Q: The target is an archaeal mRNA interferase toxin, the RelE/StbE-family half of a type II toxin-antitoxin system. Toxin sequence: MSFKILLHPKAKEFLEKVDNESKRRFKNKIKELTHHPNKGKRLKYSNFWSLRVGDYRVIYEIDEEKKRVIILFIGHRKSVYDDFSKLF
The binder is an antibody Fv, a heavy and a light variable domain. Starting sequences: VH: QVQLVQSGAEVKKPGASVKVSCRASGYTYGSYDISWVRQAPGQGLEWMGWINDLLDLTDYSQKLQGRVTMTTDTSTNTVYMELRTLQSDDTAVYYCARLELFSFRRGSPGRKNVWGQGTTVTVSS VL: DVVMTQSPLSLPVTLGQPASISCRSSQSLLSSFGISDLNWFQQGPGQSPRRLIYKASERDSGVPDRFSGSGSGTDFTLKISRVEAEDVGVYYCMQILEWPVTFGGGTKVEIK

Predicted complex (target, then binder):
Amino acid sequence: MSFKILLHPKAKEFLEKVDNESKRRFKNKIKELTHHPNKGKRLKYSNFWSLRVGDYRVIYEIDEEKKRVIILFIGHRKSVYDDFSKLF
Amino acid sequence: QVQLVQSGAEVKKPGASVKVSCRASGYTYGSYDISWVRQAPGQGLEWMGWINDLLDLTDYSQKLQGRVTMTTDTSTNTVYMELRTLQSDDTAVYYCARLELFSFRRGSPGRKNVWGQGTTVTVSS
Amino acid sequence: DVVMTQSPLSLPVTLGQPASISCRSSQSLLSSFGISDLNWFQQGPGQSPRRLIYKASERDSGVPDRFSGSGSGTDFTLKISRVEAEDVGVYYCMQILEWPVTFGGGTKVEIK
Repeated sequence: MSFKILLHPKAKEFLEKVDNESKRRFKNKIKELTHHPNKGKRLKYSNFWSLRVGDYRVIYEIDEEKKRVIILFIGHRKSVYDDFSKLF
Repeated sequence: QVQLVQSGAEVKKPGASVKVSCRASGYTYGSYDISWVRQAPGQGLEWMGWINDLLDLTDYSQKLQGRVTMTTDTSTNTVYMELRTLQSDDTAVYYCARLELFSFRRGSPGRKNVWGQGTTVTVSS
Repeated sequence: DVVMTQSPLSLPVTLGQPASISCRSSQSLLSSFGISDLNWFQQGPGQSPRRLIYKASERDSGVPDRFSGSGSGTDFTLKISRVEAEDVGVYYCMQILEWPVTFGGGTKVEIK
């Protein structure tokens, strides 16, 4: 059972700007969601999920019916949820 | 301002391989998030697959699985599509394109939909 | 695979008159997010395709307002309110709900 990973433009922008070591770390963690989409923490009162990568959080949705994981936003844990709510 | 510039036309014999290049200019974000679409003479459009260098992912149409390989060269902002074991029904114009393959609930579309100029590949004996 | 069926295959139109193109899918294109995953593309003679409409009814930037899309579920329509000479070409619908992504067979619009 394998999920397709799709990236929102905001998540792409983040990944393009980080250094190569950080980028590899995010890639490895995000790719785990292809087989384990529920690996993150479901956010209270929502259908969004949060995957921890060090001090950063990857906000995503799961489309079980179409076998898709949609990476929406990435940011530092101290501000990611506020920034996400303002954009989405 | 984003442009996708493809390599020139190719003539091949059955059994050969072809490798088409697609170079992105005027834009660096997601330069390797590219779909390939082909169009046989007098026919419609057929999606071949997709490459995303950010996550080291490729996904090929089932019809072409095993014959197609998509790769990137980050130093030149270029994506390559190689189609092996060519047959006469592989004769087509091959396009690279940045396609939006998922619709978001809110907001305008993401990055602009952009197509290369096309590369004619002719397979004849 | 999702089959996309367009009609008509050929559409000769008098300059300045309306044109209407139909696209039907073999299954509903309504996503679990409530979005119709249907795009329209235009391909002029000897040119690469370009997107006109996304989400069934949203015009892409730079697309003239004489182009409009409508429909939901399995039945979709592209309309050109007043056809201009530059509108000549083949129009394709495309679905992005299911993989592989599939296109309709095309509708050739030409001035008679």
Where does this antibody sit on the toxin?

A: Numbering runs sequentially along each chain. No binding measurement supports anything said here; structures and outcomes alike are computed. In the starting model, heavy-chain Leu54 and Leu55 (CDR-H2) cover toxin Leu7, with Lys12, Lys27 and Ile30 close by. Heavy-chain Asp33, Asp56 and Asp59 form salt bridges with toxin Lys12, Lys27 and Lys4. In CDR-H3, heavy-chain Phe102 and Phe104 lie against a greasy strand patch around toxin Leu6 and Ile70, while Arg105 pairs with toxin Glu61. Light-chain Phe33, Leu97, Glu98 and Trp99 cover the neighbouring edge, including toxin Lys66. The site is thus greasy patches ringed by mostly positive charge.

Q: Take heavy-chain p.Leu54Lys in CDR-H2 with light-chain p.Ser32Lys in CDR-L1. How does that variant compare with the reference, the starting design?

A: It is predicted to be harmful, so the reference stays. Leu54 packs against toxin Leu7 and Lys12, while light-chain Ser32 only grazes Asp63 and Glu65. The variant's own contacts are too uncertain to read. A likely reason is that Lys54 brings positive charge towards toxin lysines.

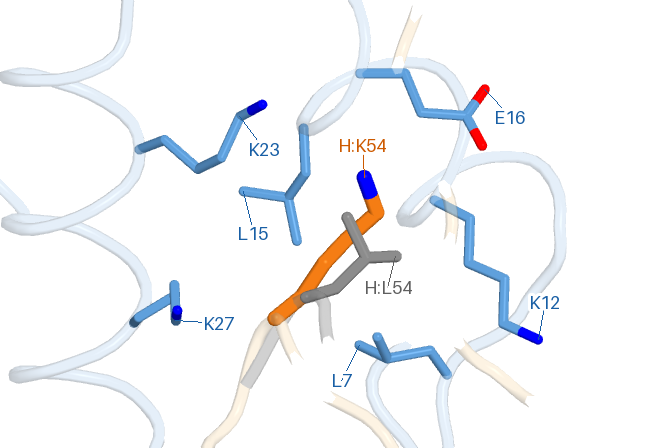
Close-up of heavy-chain p.Leu54Lys, old side chain gray and new one orange, with toxin residues including Leu7, Lys12 and Lys23 in blue. Throughout, dashed lines are the polar contacts of just the one model drawn; the text follows the consensus of the predictions, so the two can differ.

Q: What about two heavy-chain mutations, p.Leu55Phe in CDR-H2 and p.Phe102Arg in CDR-H3?

A: This variant scores below the reference, which is kept. Leu55 nestles among toxin Ile5, Leu7, Lys27 and Ile30, and its backbone hydrogen-bonds to Lys31. Phe102 rests on toxin Leu6 and Ile70. No replacement contacts can be trusted, but a charged arginine probably suits that greasy pair poorly. The share due to Phe55 is unknown.

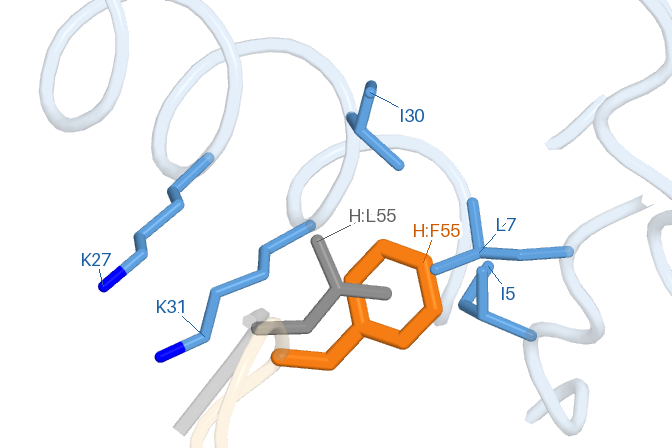
Heavy-chain p.Leu55Phe, laid onto the earlier design's pose, near toxin Leu7, Lys27 and Ile30.

Q: And p.Leu55Phe beside p.Leu54Ala, both in heavy-chain CDR-H2?

A: Predicted affinity falls, and the reference is unchanged. The two leucines being replaced together cover toxin Leu7, Lys12, Lys27 and Ile30. The model gives no dependable placement for their successors. Alanine's smaller side chain probably covers less of the toxin, though the pairing hides how much each mutation matters.

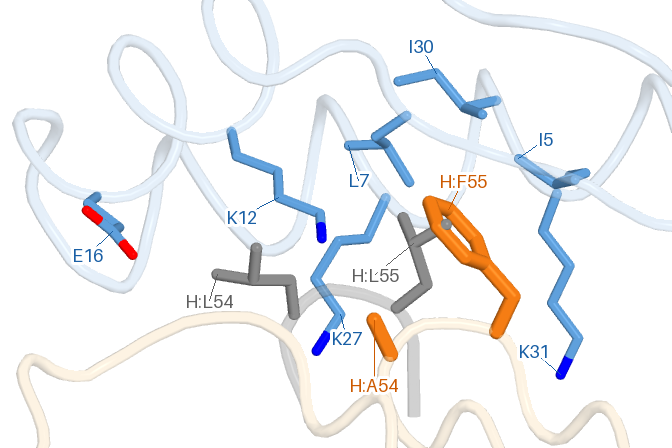
Heavy-chain p.Leu55Phe and p.Leu54Ala, with toxin Leu7, Lys12, Lys27 and Ile30 among the residues drawn.

Q: Suppose heavy-chain p.Leu55Trp is joined by p.Tyr29Lys in CDR-H1?

A: The variant is less likely to bind, by the model, and is not carried forward. Tyr29 merely brushes toxin Glu16, whereas Leu55 has the fuller set of contacts already described. Tryptophan may be too bulky for leucine's place, but the variant's interface is not resolved well enough to confirm it.

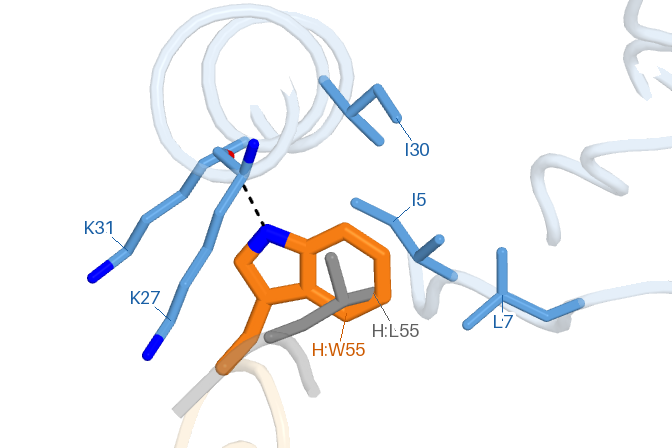
Heavy-chain p.Leu55Trp beside toxin Leu7, Lys27 and Ile30.

Q: Next, heavy-chain p.Arg105Asn in CDR-H3 and light-chain p.Leu97Asn in CDR-L3?

A: Computed binding goes up, and this variant becomes the reference. It does so despite losing the salt bridge between Arg105 and toxin Glu61; Asn105 has no steady contact. Light-chain Leu97 packs on toxin Lys66, and Asn97 hydrogen-bonds to that lysine instead, keeping its backbone bond to Arg68. Heavy-chain Phe104 also loses toxin Leu72. A polar side chain may simply suit charged Lys66 better, though the two mutations are not separated.

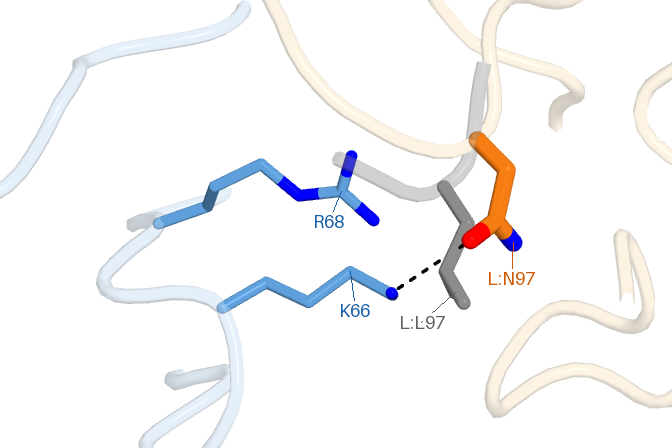
Light-chain p.Leu97Asn facing toxin Lys66 and Arg68.

Q: On that reference, what do heavy-chain p.Leu54Gly and light-chain p.Asn97Leu do?

A: They score far below it, so both are dropped. Leu54 still covers toxin Leu7 and Lys12, and glycine has no side chain to do so. The other mutation restores leucine where Asn97 bonds to toxin Lys66. Either loss could contribute; the variant's uncertain interface cannot apportion them.

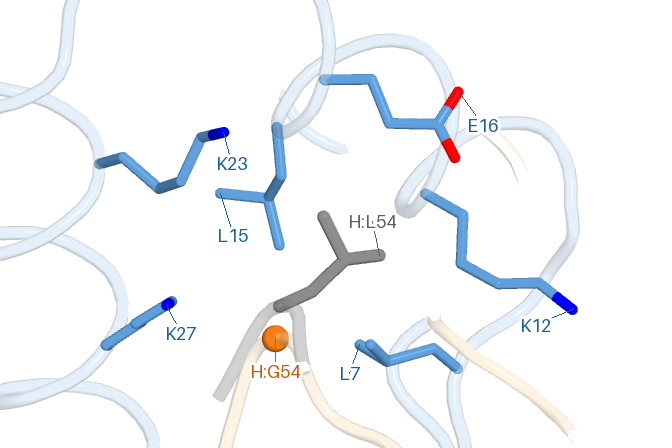
Heavy-chain p.Leu54Gly, with toxin Leu7, Lys12, Leu15 and Lys23 among the residues drawn.

Q: How does heavy-chain p.Leu55Glu fare with p.Ser108Arg, the latter in CDR-H3?

A: Predicted affinity falls steeply, and the reference holds. Leu55 now packs on toxin Leu7, Lys27 and Ile30, while Ser108 sits against His8. Glutamate could in principle attract Lys27, yet its charge probably fits badly beside Leu7 and Ile30. The new contacts remain unclear, and Arg108 may share the blame.

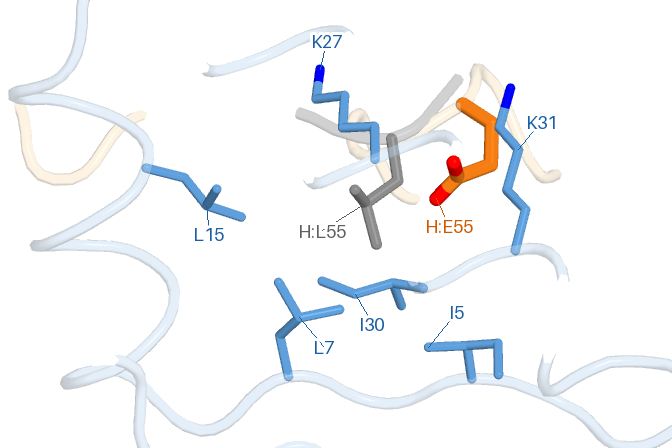
Heavy-chain p.Leu55Glu near toxin Leu7, Lys27 and Ile30.

Q: What if heavy-chain p.Leu54Gly is paired with light-chain p.Trp99Arg in CDR-L3?

A: The variant is predicted to be strongly harmful, and neither mutation is kept. Besides the leucine contacts lost at position 54, light-chain Trp99 packs on toxin Leu6. Arginine probably places charge where a greasy partner is wanted. The model settles on no reliable arrangement for either replacement.

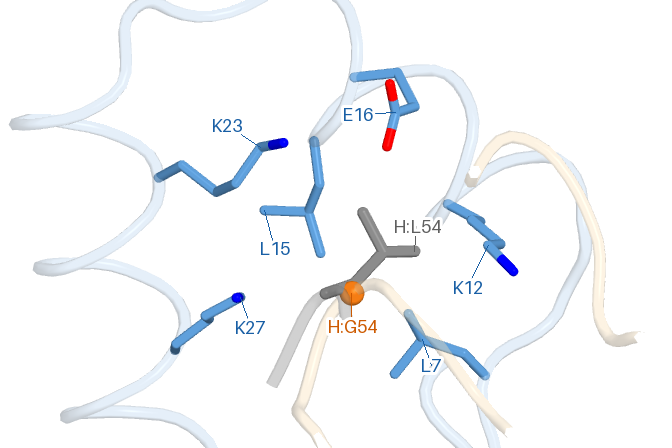
Heavy-chain p.Leu54Gly by toxin Leu7, Lys12 and Leu15.

Q: Now heavy-chain p.Arg106Met in CDR-H3 and light-chain p.Phe33Ile in CDR-L1?

A: Computed binding drops a long way, leaving the reference in place. Arg106 has only light contact with toxin Leu87 and Phe88, while light-chain Phe33 packs on Glu61. Isoleucine is smaller and lacks the aromatic ring, which may cost contact there. The variant's pose is too doubtful to test that idea.

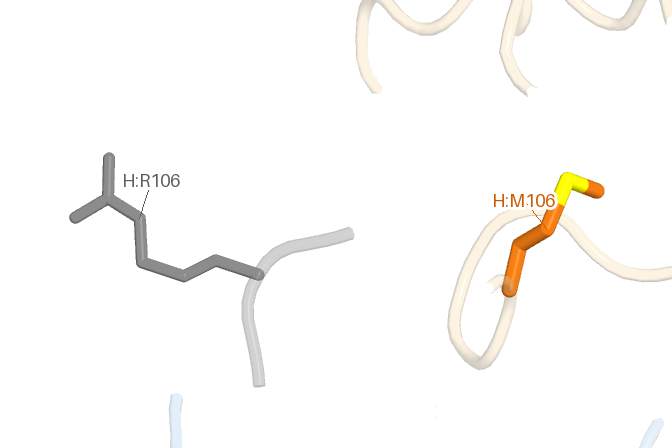
Heavy-chain p.Arg106Met, laid onto the earlier design's pose, where no toxin residue is close enough to be drawn.

Q: And heavy-chain p.Asn52Leu in CDR-H2 with p.Arg106Lys in CDR-H3?

A: This one is predicted to be harmless, scoring level with the reference, which stays. Leu52 packs on toxin Leu7, which Asn52 only grazes. Lys106 keeps a light touch, now on Lys86 and Leu87. Heavy-chain Ser31 gains a hydrogen bond to toxin Glu16. These extra contacts bring no predicted benefit, and the model does not show why.

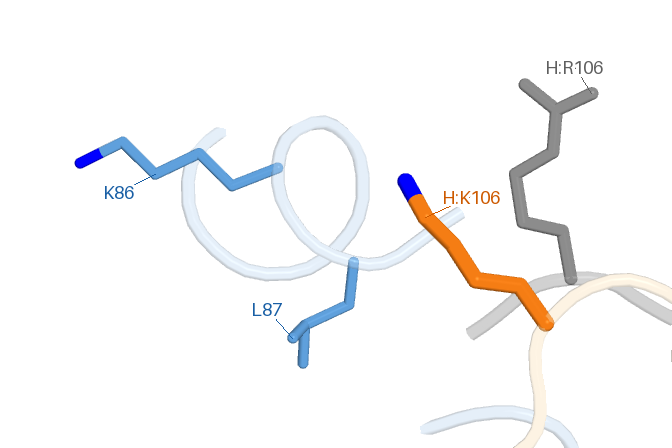
Heavy-chain p.Arg106Lys near toxin Lys86 and Leu87.

Q: What follows from heavy-chain p.Asp33Ser in CDR-H1 plus light-chain p.Phe33Leu in CDR-L1?

A: The variant scores far below the reference and is set aside. Heavy-chain Asp33 holds a salt bridge with toxin Lys12, which uncharged serine cannot make. Light-chain Phe33 packs on Glu61, and leucine removes its ring. Losing the charge pair is a plausible cause, but not a proven one, since the new interface is ill-defined.

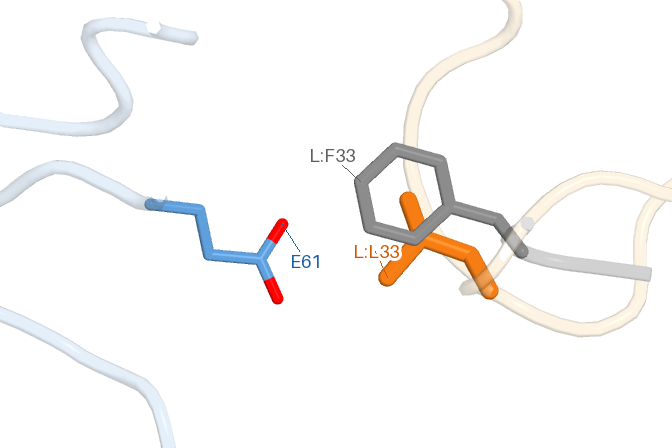
Light-chain p.Phe33Leu beside toxin Glu61.

Q: Does the model notice heavy-chain p.Pro109Arg and p.Arg111Met, both in CDR-H3?

A: Hardly: the score is about equal, and the reference is retained. Position 109 has no steady toxin contact before or after. Arg111 has a salt bridge with toxin Glu16, whereas Met111 only skims Lys12. That salt bridge may therefore add little, unless the other mutation offsets its loss.

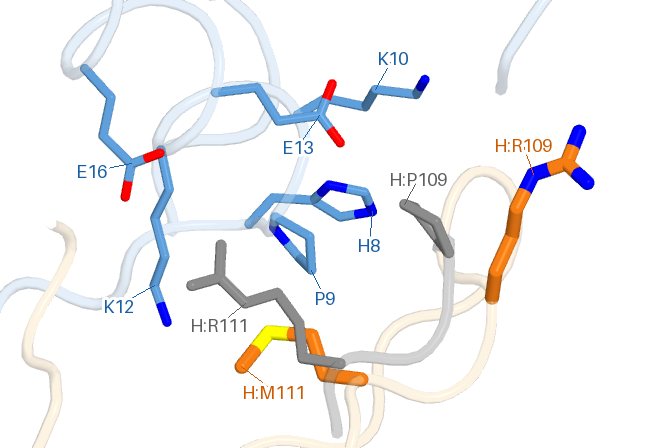
Heavy-chain p.Arg111Met and p.Pro109Arg, with toxin Lys12, Glu13 and Glu16 among the residues drawn.

Q: Consider two light-chain CDR-L3 mutations, p.Trp99Leu and p.Val101Leu.

A: Predicted affinity rises by a large margin, and this variant is the new reference. Trp99 packs on toxin Leu6; Leu99 barely reaches it, and position 101 makes no steady contact either way. But the whole pose shifts. Heavy-chain Leu101 now packs on Leu6, Phe102 on His8 and Phe104 on Glu13, while light-chain Phe33 leaves Glu61. The smaller Leu99 may let the antibody settle differently.

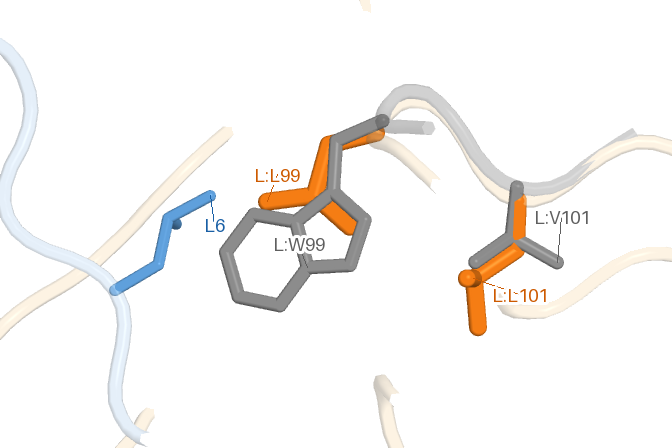
Light-chain p.Trp99Leu and p.Val101Leu near toxin Leu6, with the old binder laid onto the new pose.

Q: With that reference, what do heavy-chain p.Asn52Leu and p.Phe102Tyr give?

A: A much lower score, so the reference is untouched. Leu52 again packs on toxin Leu7, and heavy-chain Leu54 gains Leu15. However, Phe102 touches toxin Leu6, His8, Pro9 and Ile70, while Tyr102 keeps only Ile70 of these and adds Arg68. Light-chain Phe33 also loses His8 and Phe84. Tyrosine's extra polarity may suit the greasy patch less well.

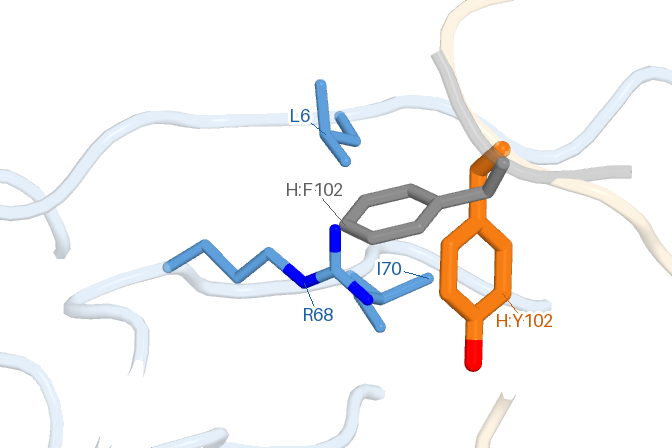
Heavy-chain p.Phe102Tyr near toxin Leu6, Arg68 and Ile70, with the old binder laid onto the new pose.

Q: What about heavy-chain p.Tyr32Leu in CDR-H1 and p.Phe104Pro in CDR-H3?

A: The variant is predicted to be helpful and takes over as the reference. Position 32 has no steady contact before or after. Phe104 packs on toxin Pro9 and Glu13, while Pro104 just skims His8 and Pro9. Elsewhere, heavy-chain Ser31 hydrogen-bonds to Glu16, Leu54 reaches Leu15 and Glu100 packs on Pro9. Light-chain Phe33 and Glu98 lose some contacts, so the balance does not clearly explain the gain.

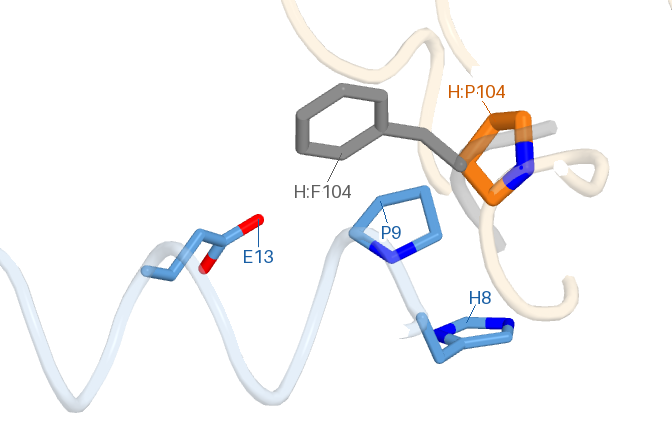
Heavy-chain p.Phe104Pro near toxin His8, Pro9 and Glu13.

Q: And heavy-chain p.Phe102Glu with light-chain p.Leu99Lys?

A: The pair is far less likely to bind, by the model, and the reference stands. Phe102 packs on toxin Leu6, His8, Arg68 and Ile70; light-chain Leu99 lightly touches Leu6. Both replacements bring charge to a largely greasy patch, a probable reason for the fall, although no firm new contacts are modelled.

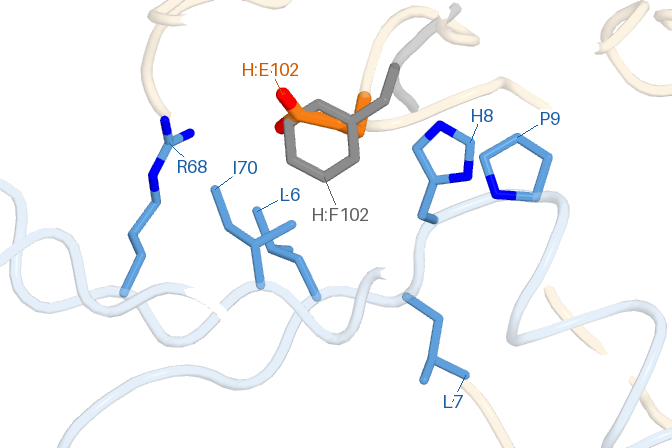
Heavy-chain p.Phe102Glu, with toxin Leu6, His8, Arg68 and Ile70 among the residues drawn.

Q: Which design is best overall?

A: The last reference, the one that gains heavy-chain p.Tyr32Leu and p.Phe104Pro. It also carries heavy-chain p.Arg105Asn and light-chain p.Leu97Asn, p.Trp99Leu and p.Val101Leu, and it scores far above the starting design. Final sequences: VH: QVQLVQSGAEVKKPGASVKVSCRASGYTYGSLDISWVRQAPGQGLEWMGWINDLLDLTDYSQKLQGRVTMTTDTSTNTVYMELRTLQSDDTAVYYCARLELFSPNRGSPGRKNVWGQGTTVTVSS VL: DVVMTQSPLSLPVTLGQPASISCRSSQSLLSSFGISDLNWFQQGPGQSPRRLIYKASERDSGVPDRFSGSGSGTDFTLKISRVEAEDVGVYYCMQINELPLTFGGGTKVEIK

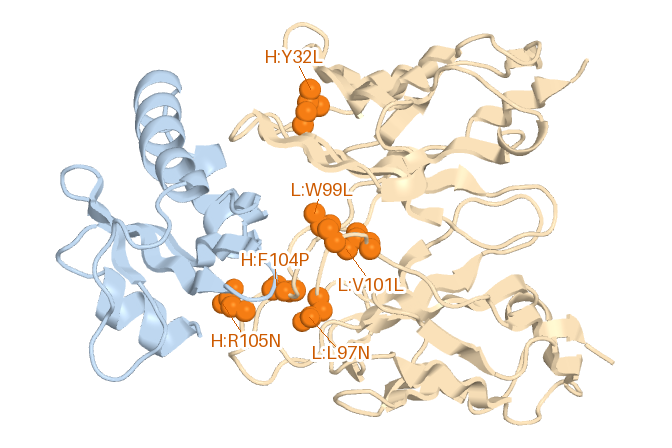
The whole final complex, toxin pale blue and antibody pale orange, with the side chains that differ from the start as orange spheres.

Q: So what does this toxin want from a binder?

A: The predictions favor leucine at heavy-chain 54 and 55, against toxin Leu7, Leu15 and the lysines around them. Lysine, alanine and glycine at 54, and phenylalanine, tryptophan and glutamate at 55, all appear in losing variants. Heavy-chain 102 favors phenylalanine on toxin Leu6 and Ile70; arginine, tyrosine and glutamate there all accompany losses. Light-chain Phe33 also looks worth keeping: in the final model it packs on toxin Phe48, Leu72, Phe84 and Phe88.

Acidic side chains suit the lysines: heavy-chain Asp33 and Glu100 pair with toxin Lys12, Asp56 with Lys27, Asp59 with Lys4, and light-chain Glu98 with Lys66. Only Asp33 is tested, and in company. At light-chain 97, asparagine is favored over leucine; at 99, leucine is favored, while arginine and lysine are best avoided. Asn105 in the heavy chain finally hydrogen-bonds to the backbone of toxin Leu87. Every variant combines two mutations, so each lesson is a lead, not an isolated effect.